# Side-chain replacements in a nanobody designed against phosphoglycerate kinase

The target was phosphoglycerate kinase from Xanthomonadaceae, possibly a single domain of it.

Target sequence: MGLDMYAGKTRKSTVDETAVPIFYWRKHPDLHGWMFDLAKSRLGINEMRCFNKRPVFLTGGDLDRLEEAVRNGRLPKTEGYFFGESRLEEIDHDLAFIAGARHLMRDGWNVFYDSWF

Starting nanobody, numbered sequentially along the chain: QVQLQESGGGLVQPGGSLRLSCAASGFISDTSTMNWVRQAPGEGREWVSSIFVGPGTTYYADSVKGRFTIARDNVKNTLYLLMDSLKSDDTAVYYCARSSFILPGLIGFANSWGQGTQVTVSS

This is the structural model for those sequences.
Amino acid sequence: MGLDMYAGKTRKSTVDETAVPIFYWRKHPDLHGWMFDLAKSRLGINEMRCFNKRPVFLTGGDLDRLEEAVRNGRLPKTEGYFFGESRLEEIDHDLAFIAGARHLMRDGWNVFYDSWF
Amino acid sequence: QVQLQESGGGLVQPGGSLRLSCAASGFISDTSTMNWVRQAPGEGREWVSSIFVGPGTTYYADSVKGRFTIARDNVKNTLYLLMDSLKSDDTAVYYCARSSFILPGLIGFANSWGQGTQVTVSS
């Protein structure tokens, strides 16, 4: 029980059974909140409960903004039932995600975030 | 600072079975991925299988699906690869690797590698 967070890759513009999981976080609510803000602006998802199991694709520009937020401690403080708390040791894990996601995008993949809570 | 040591390789006939082990020294976090990668003579490294440590979810290359099983013993901090129905094409040095990612397309992003164990499938 709790916030499980994934990234995946696909050659398609939508997520279906051919998508490949690539990355995992657990109980990192401030990253989840950053992704929710992206989903609000890009997908019109306005309630956290509606974001559950709703993938959002990332662009290179999104990764640039995410990296700046991660490095400067500016991920939005986010709470939810059983979300836990984000910890400082997540920074290196988040930066590893960003580097790998950029590599995949240069190789022609689309990268998305998804979650289960 | 995680060190990985593979064992269990050997010579086996086609159709045979082997179990590879990878003992990890040091902490393996729930956000880690553990991987098996193989390299046949004269070829690049080929991803075989991965497990996300936290949720325990497993993934396989198409070439080994249904024949190989990845497993992890959290208490022993040991990763396994159970290989059944071995074919000559499975001959390779098998490496254990720790990473943040599942490795297809991302082998250069592995954080730690073992020294490898030789599997030879020969009639």
């Amino acid at each position: 029980m709790g916030l499980d967070m994934y990234a995946g890759k696909t050659r398609k513009s939508t997520v279906d059974e051919t998508a490949v999981p690539i990355f995992y976080w657990r109980k990192h609510p401030d990253l989840h909140g950053w992704m929710f803000d992206l989903a609000k602006s890009r997908l019109g998802i306005n309630e956290m409960r509606c974001f559950n199991k709703r993938p959002v694709f990332l662009t290179g520009g999104d990764l640039d903004r995410l990296e700046e937020a991660v490095r400067n401690g500016r991920l939005p403080k986010t709470e939810g039932y059983f979300f836990g708390e984000s910890r400082l040791e997540e920074i290196d894990h988040d930066l590893a995600f960003i580097a790998g996601a950029r590599h995949l995008m240069r190789d022609g993949w689309n990268v998305f975030y998804d979650s289960w809570f | 600072q995680v060190q990985l040591q593979e064992s269990g390789g050997g010579l086996v006939q086609p159709g045979g079975s082997l179990r590879l082990s990878c003992a990890a020294s040091g902490f393996i976090s729930d956000t880690s991925t553990m991987n098996w990668v193989r390299q046949a003579p004269g070829e690049g490294r080929e991803w075989v299988s991965s497990i996300f440590v936290g949720p325990g979810t497993t993934y396989y290359a198409d070439s080994v699906k249904g024949r190989f099983t990845i497993a992890r013993d959290n208490v022993k901090n040991t990763l396994y690869l159970l290989m059944d129905s071995l074919k000559s094409d499975d001959t390779a040095v098998y490496y254990c690797a720790r990473s943040s990612f599942i490795l297809p397309g991302l082998i250069g992003f592995a954080n730690s590698w073992g020294q490898g164990t030789q599997v030879t499938v020969s009639s």

All structures and binding outcomes here were predicted by computation, and none was measured.

## G105D

Binder G105, in CDR3, made a backbone hydrogen bond to target H103. The predicted effect of G105D on binding was favorable, and this mutant became the working design.

D105 kept that bond, formed a salt bridge with target K9 and packed against target W109. Placing a carboxylate beside the positively charged lysine probably explained the gain.

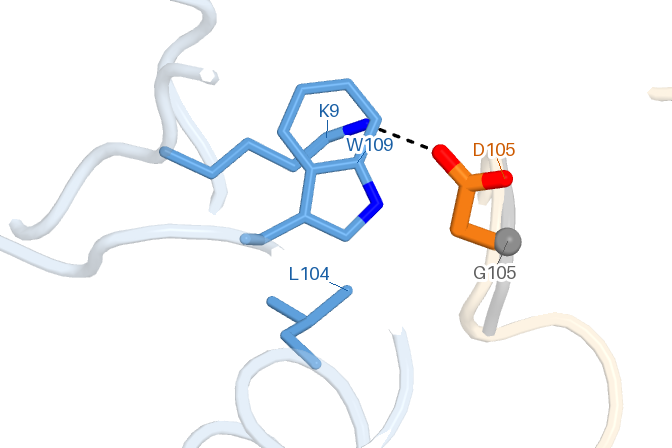
G105D near target K9, L104 and W109, with the old residue gray, the new one orange and the target blue. The close-ups each come from a single predicted structure, whose polar contacts are dashed; a bond that most other predictions lack is treated as absent in the text.

## F101W

Binder F101, also in CDR3, nestled among target strand residues I22 and F23 and helix residues A96, F97 and G100. With F101W, binding was expected to fall sharply relative to the working design, and the replacement was dropped.

No reliable complex was predicted. The larger indole may not have fitted this hydrophobic pocket.

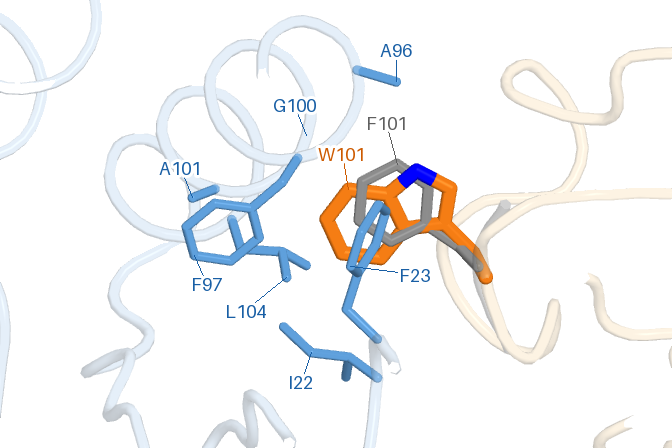
F101W among target I22, F23, A96, F97 and G100.

## P55A/I102Y

Binder P55, in CDR2, rested on target Y24, while binder I102 packed against target I22 and shared a backbone hydrogen bond with it. P55A/I102Y was predicted to be a far poorer binder than the working design and was set aside.

Its placement was uncertain. Alanine might have loosened CDR2, or tyrosine might have crowded the backbone pairing.

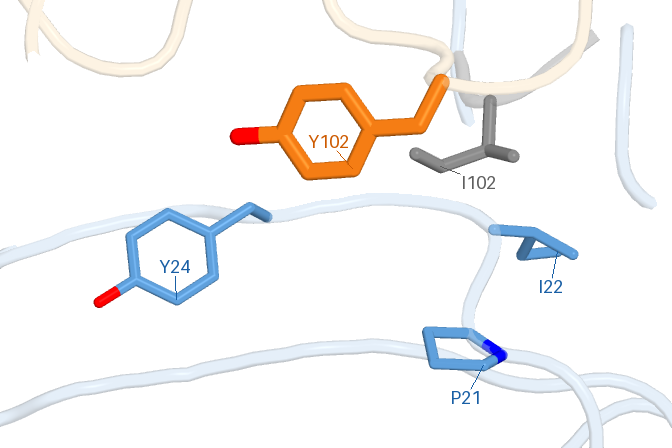
I102Y beside target P21, I22 and Y24.

## P55W/L106V

Binder P55 touched target Y24, and binder L106 in CDR3 lay against target H103 and L104. With P55W/L106V built in, the nanobody was modelled as a much looser partner, so neither replacement was kept.

W55 contacted target D4 and Y24, but V106 reached only target L104. Binder T31 also lost target H93, and binder F52 lost target F23. Valine's shorter reach or a shift forced by tryptophan could have been responsible.

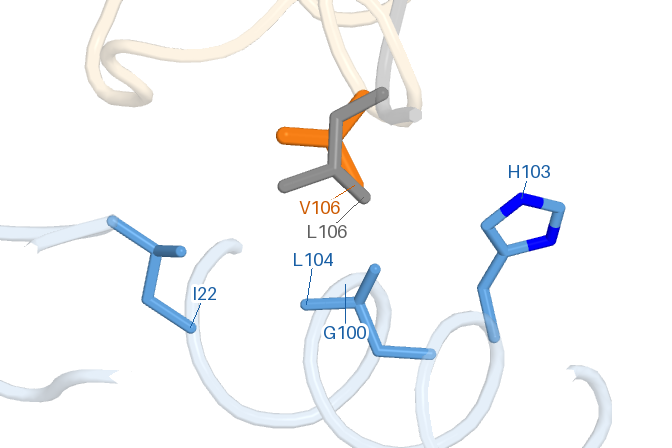
L106V near target I22, G100, H103 and L104.

## F101I/L106S

Binder F101 filled the pocket between target strand and helix, and binder L106 covered target H103 and L104. The computed effect of F101I/L106S was strongly detrimental, and the working design stood.

I101 retained target I22, F23 and G100 but lost A96 and F97, while S106 only grazed its former partners. Both probably buried less nonpolar surface, though their contributions could not be separated.

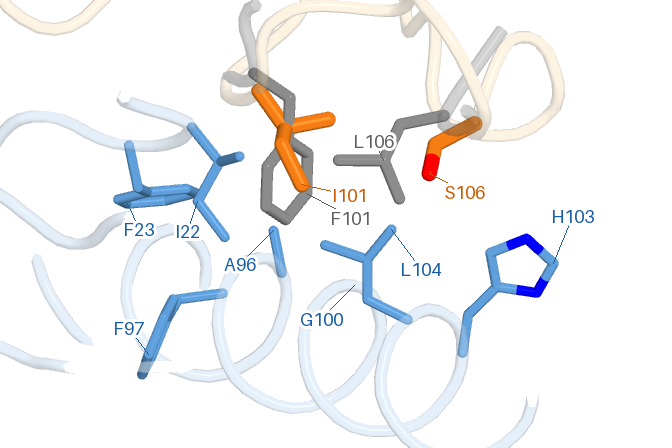
F101I/L106S with target I22, F23, A96, F97, H103 and L104.

## F109H

Binder F109, in CDR3, lay across target helix residues A99, G100 and H103. With F109H, binding was expected to decrease relative to the working design, so phenylalanine stayed.

H109 packed against target A99 alone. The smaller, more polar ring seemed less suited to covering this patch.

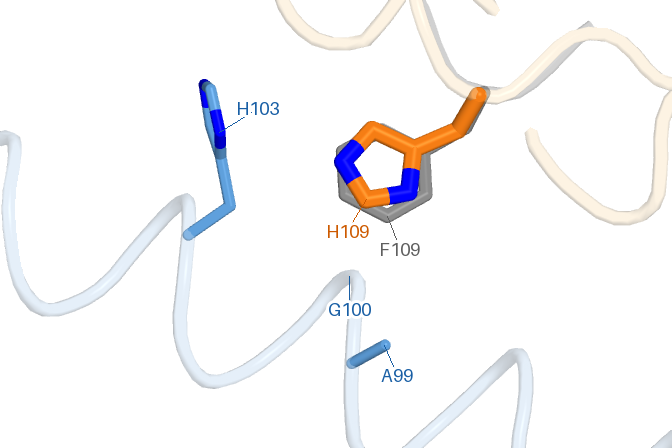
F109H beside target A99, G100 and H103.

## F101G

The ring of binder F101 contacted target I22, F23, A96, F97 and G100. F101G gave a far poorer predicted binder than the working design and was discarded.

The mutant could not be positioned with confidence. Removing the side chain presumably emptied the pocket and made CDR3 more flexible.

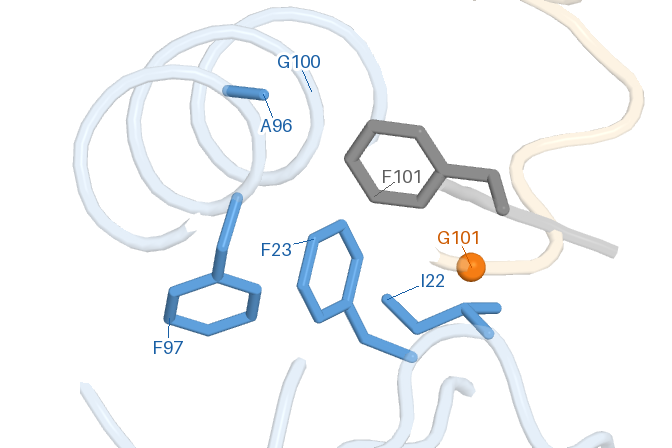
F101G among target I22, F23, A96, F97 and G100.

## F52Y/P55Q

In CDR2, binder F52 lay along target I22, F23 and Y24, and binder P55 also met Y24. Carrying F52Y/P55Q, the nanobody was predicted to be a much looser partner, and the pair was rejected.

No dependable binding geometry emerged. Both replacements added polar groups to a largely nonpolar contact, which may have been costly, but neither was tested alone.

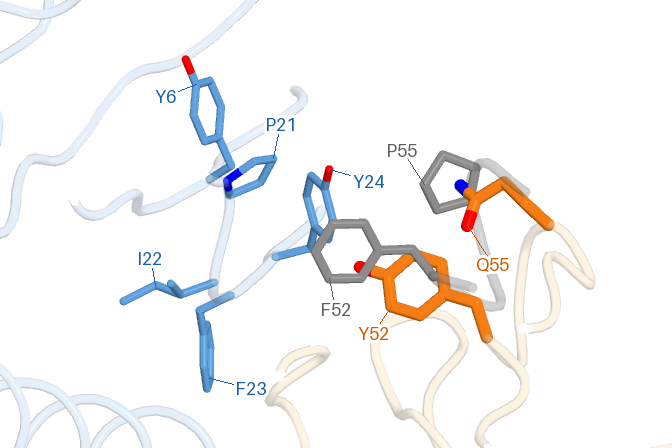
F52Y/P55Q near target Y6, P21, I22, F23 and Y24.

## F101N/F109K

Binder F101 occupied the hydrophobic pocket, and binder F109 covered target A99, G100 and H103. The modelled effect of F101N/F109K on binding was severely detrimental, so both phenylalanines remained.

The predicted complex was too uncertain for contacts to be read. Burying an amide and a charge in place of aromatic rings would probably cost hydration with little in return.

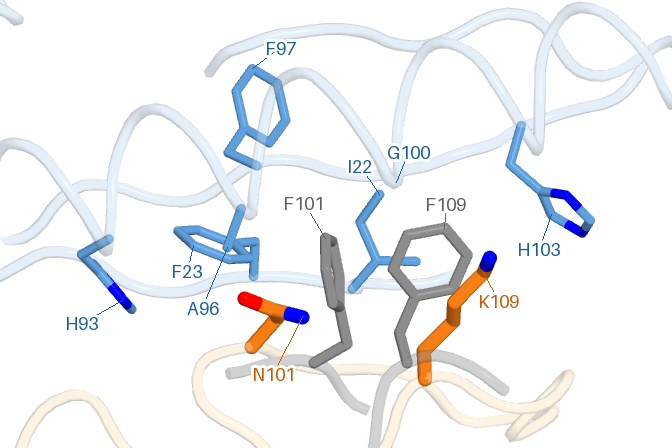
F101N/F109K laid onto the working design's pose, near target I22, F23, F97, G100 and H103.

## F101V

Binder F101 spanned the gap from target I22 and F23 to the helix around F97. Once valine took its place, binding was expected to drop far below that of the working design, which was retained.

This mutant had no trustworthy placement either. Since valine is nonpolar, the result suggested that the pocket required phenylalanine's size and shape as well as its hydrophobicity.

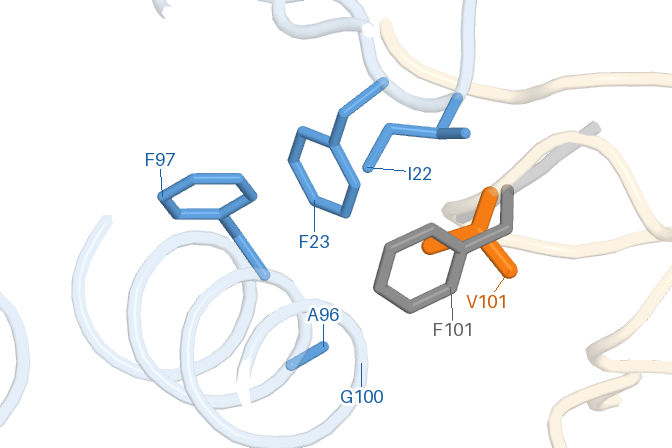
F101V among target I22, F23, A96, F97 and G100.

## T31N

Binder T31, in CDR1, leaned on target H93. T31N was computed to be a poorer binder than the working design and was not carried forward.

N31 still touched target H93 and added hydrogen bonds to target E90 and the R26 backbone. Meanwhile, binder I102 shifted its packing from target I22 to P21. These contacts did not clearly explain the loss, although new hydrogen bonds may fail to repay the cost of displacing water.

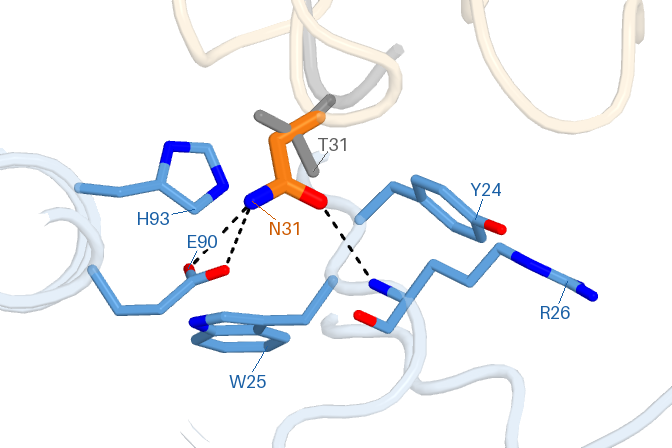
T31N near target R26, E90 and H93.

## F109L

Binder F109 rested its ring on target A99, G100 and H103. With F109L introduced, the target was expected to find the nanobody a looser partner, and the replacement was dropped.

L109 merely brushed target G100, and binder I102 lost its packing against target I22. Together with F109H, this suggested that the helix surface preferred a broad, nonpolar ring.

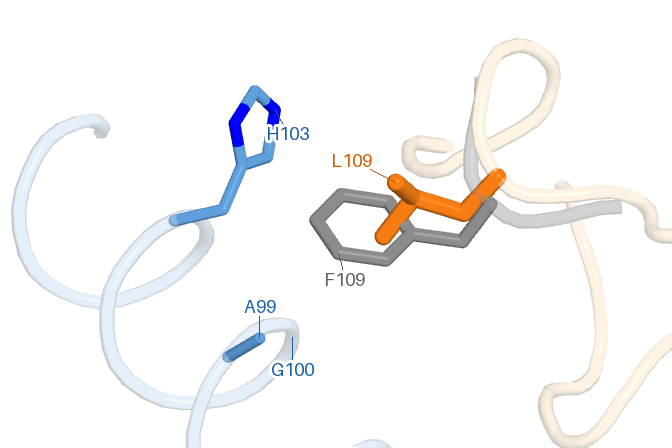
F109L beside target A99, G100 and H103.

## D30F/D105I

Binder D30, in CDR1, scarcely reached target Y24. Binder D105 held the salt bridge to target K9, along with contacts to H103 and W109. The predicted effect of D30F/D105I was strongly detrimental, and both aspartates stayed.

No convincing complex was obtained. Isoleucine could not form the salt bridge, a plausible cause, but D30F may also have contributed.

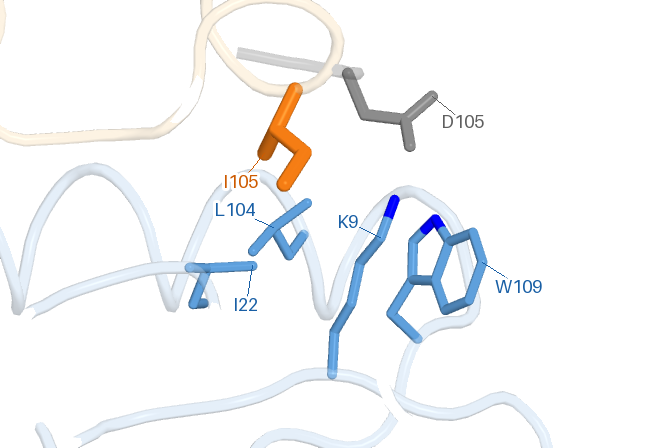
D105I near target K9, I22, L104 and W109.

## D30W

Binder D30 made only glancing contact with target Y24. With D30W, binding was expected to decrease greatly, and the working design was unchanged.

W30 just skimmed target Y24 and R26. Such sparse contacts did not account for so large a loss.

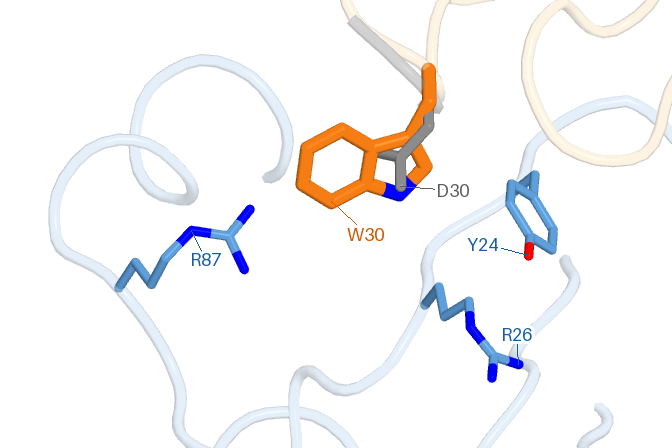
D30W near target Y24, R26 and R87.

## D105F

Binder D105 paired with target K9, touched target W109 and made a backbone hydrogen bond to target H103. D105F was modelled as a far poorer binder than the working design and was set aside.

Its position on the target was unresolved. Because glycine had supported a complex without the salt bridge, added bulk probably mattered alongside the lost charge.

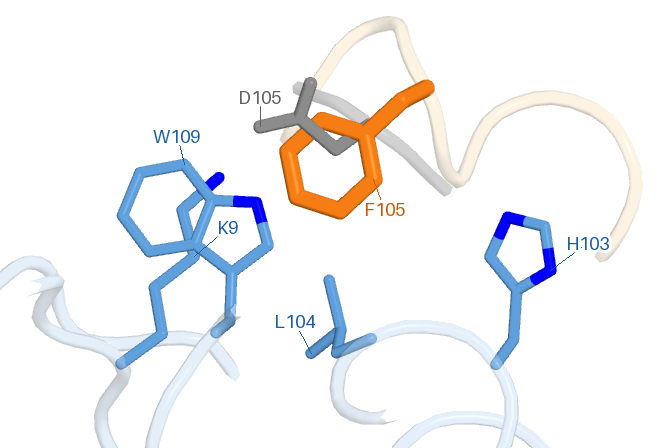
D105F near target K9, H103, L104 and W109.

## P104T

Binder P104, in CDR3, only lightly touched target K9. With P104T built in, the nanobody was predicted to be a tighter partner, and G105D/P104T became the working design.

T104 hydrogen-bonded to target K9, and binder I102 gained packing against target P21. A polar partner for the lysine probably helped, and removing proline's constraint may have let the loop settle.

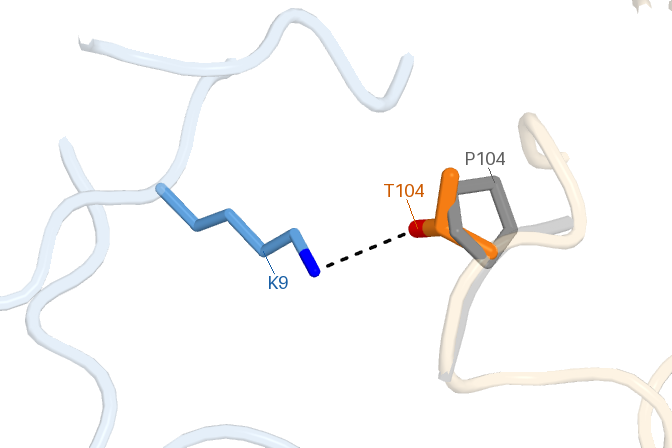
P104T beside target K9.

## S100N/T104E

Binder S100, in CDR3, touched target F23, while binder T104 hydrogen-bonded to target K9. The computed effect of S100N/T104E on binding was favorable, and both replacements entered the working design.

N100 kept target F23, added packing against target H93 and A96, and hydrogen-bonded to H93. E104 formed a salt bridge with target K9. Binder D105 now also packed against that lysine, and binder F52 against target P21. The longer amide, the added charge pairing or both could have produced the gain.

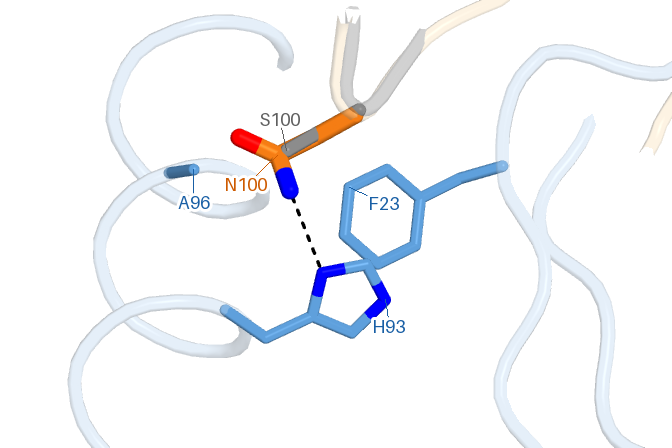
S100N beside target F23, H93 and A96.

## The final design: S100N/P104E/G105D

The best design overall carried S100N/P104E/G105D, all in CDR3. It had a confidently modelled interface and was predicted to bind far better than the starting nanobody.

Final sequence: QVQLQESGGGLVQPGGSLRLSCAASGFISDTSTMNWVRQAPGEGREWVSSIFVGPGTTYYADSVKGRFTIARDNVKNTLYLLMDSLKSDDTAVYYCARSNFILEDLIGFANSWGQGTQVTVSS

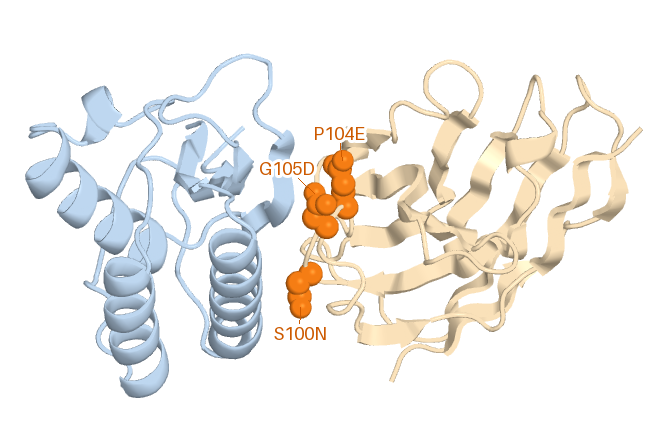
The final complex, with the target pale blue, the binder pale orange and the S100N/P104E/G105D side chains as orange spheres.

## What the target wanted from a binder

The predictions favored a hydrophobic core, with binder F101 between the target's strand and helix, F109 and L106 along the helix, and F52, P55 and Y59 against the strand. Binder I102 added a backbone hydrogen bond to target I22. Phenylalanine outperformed every alternative tried at binder positions 101 and 109, whereas evidence for keeping F52, P55, I102 and L106 came only from double mutants.

Around that core, the predictions favored polar side chains with specific partners: acidic residues at binder positions 104 and 105 for target K9, and asparagine at 100 for target H93, although N100 and E104 were tested only together. They disfavored resizing binder F101, making the core smaller or more polar, placing bulky hydrophobic residues at binder positions 30 or 105, and exchanging binder T31 for asparagine.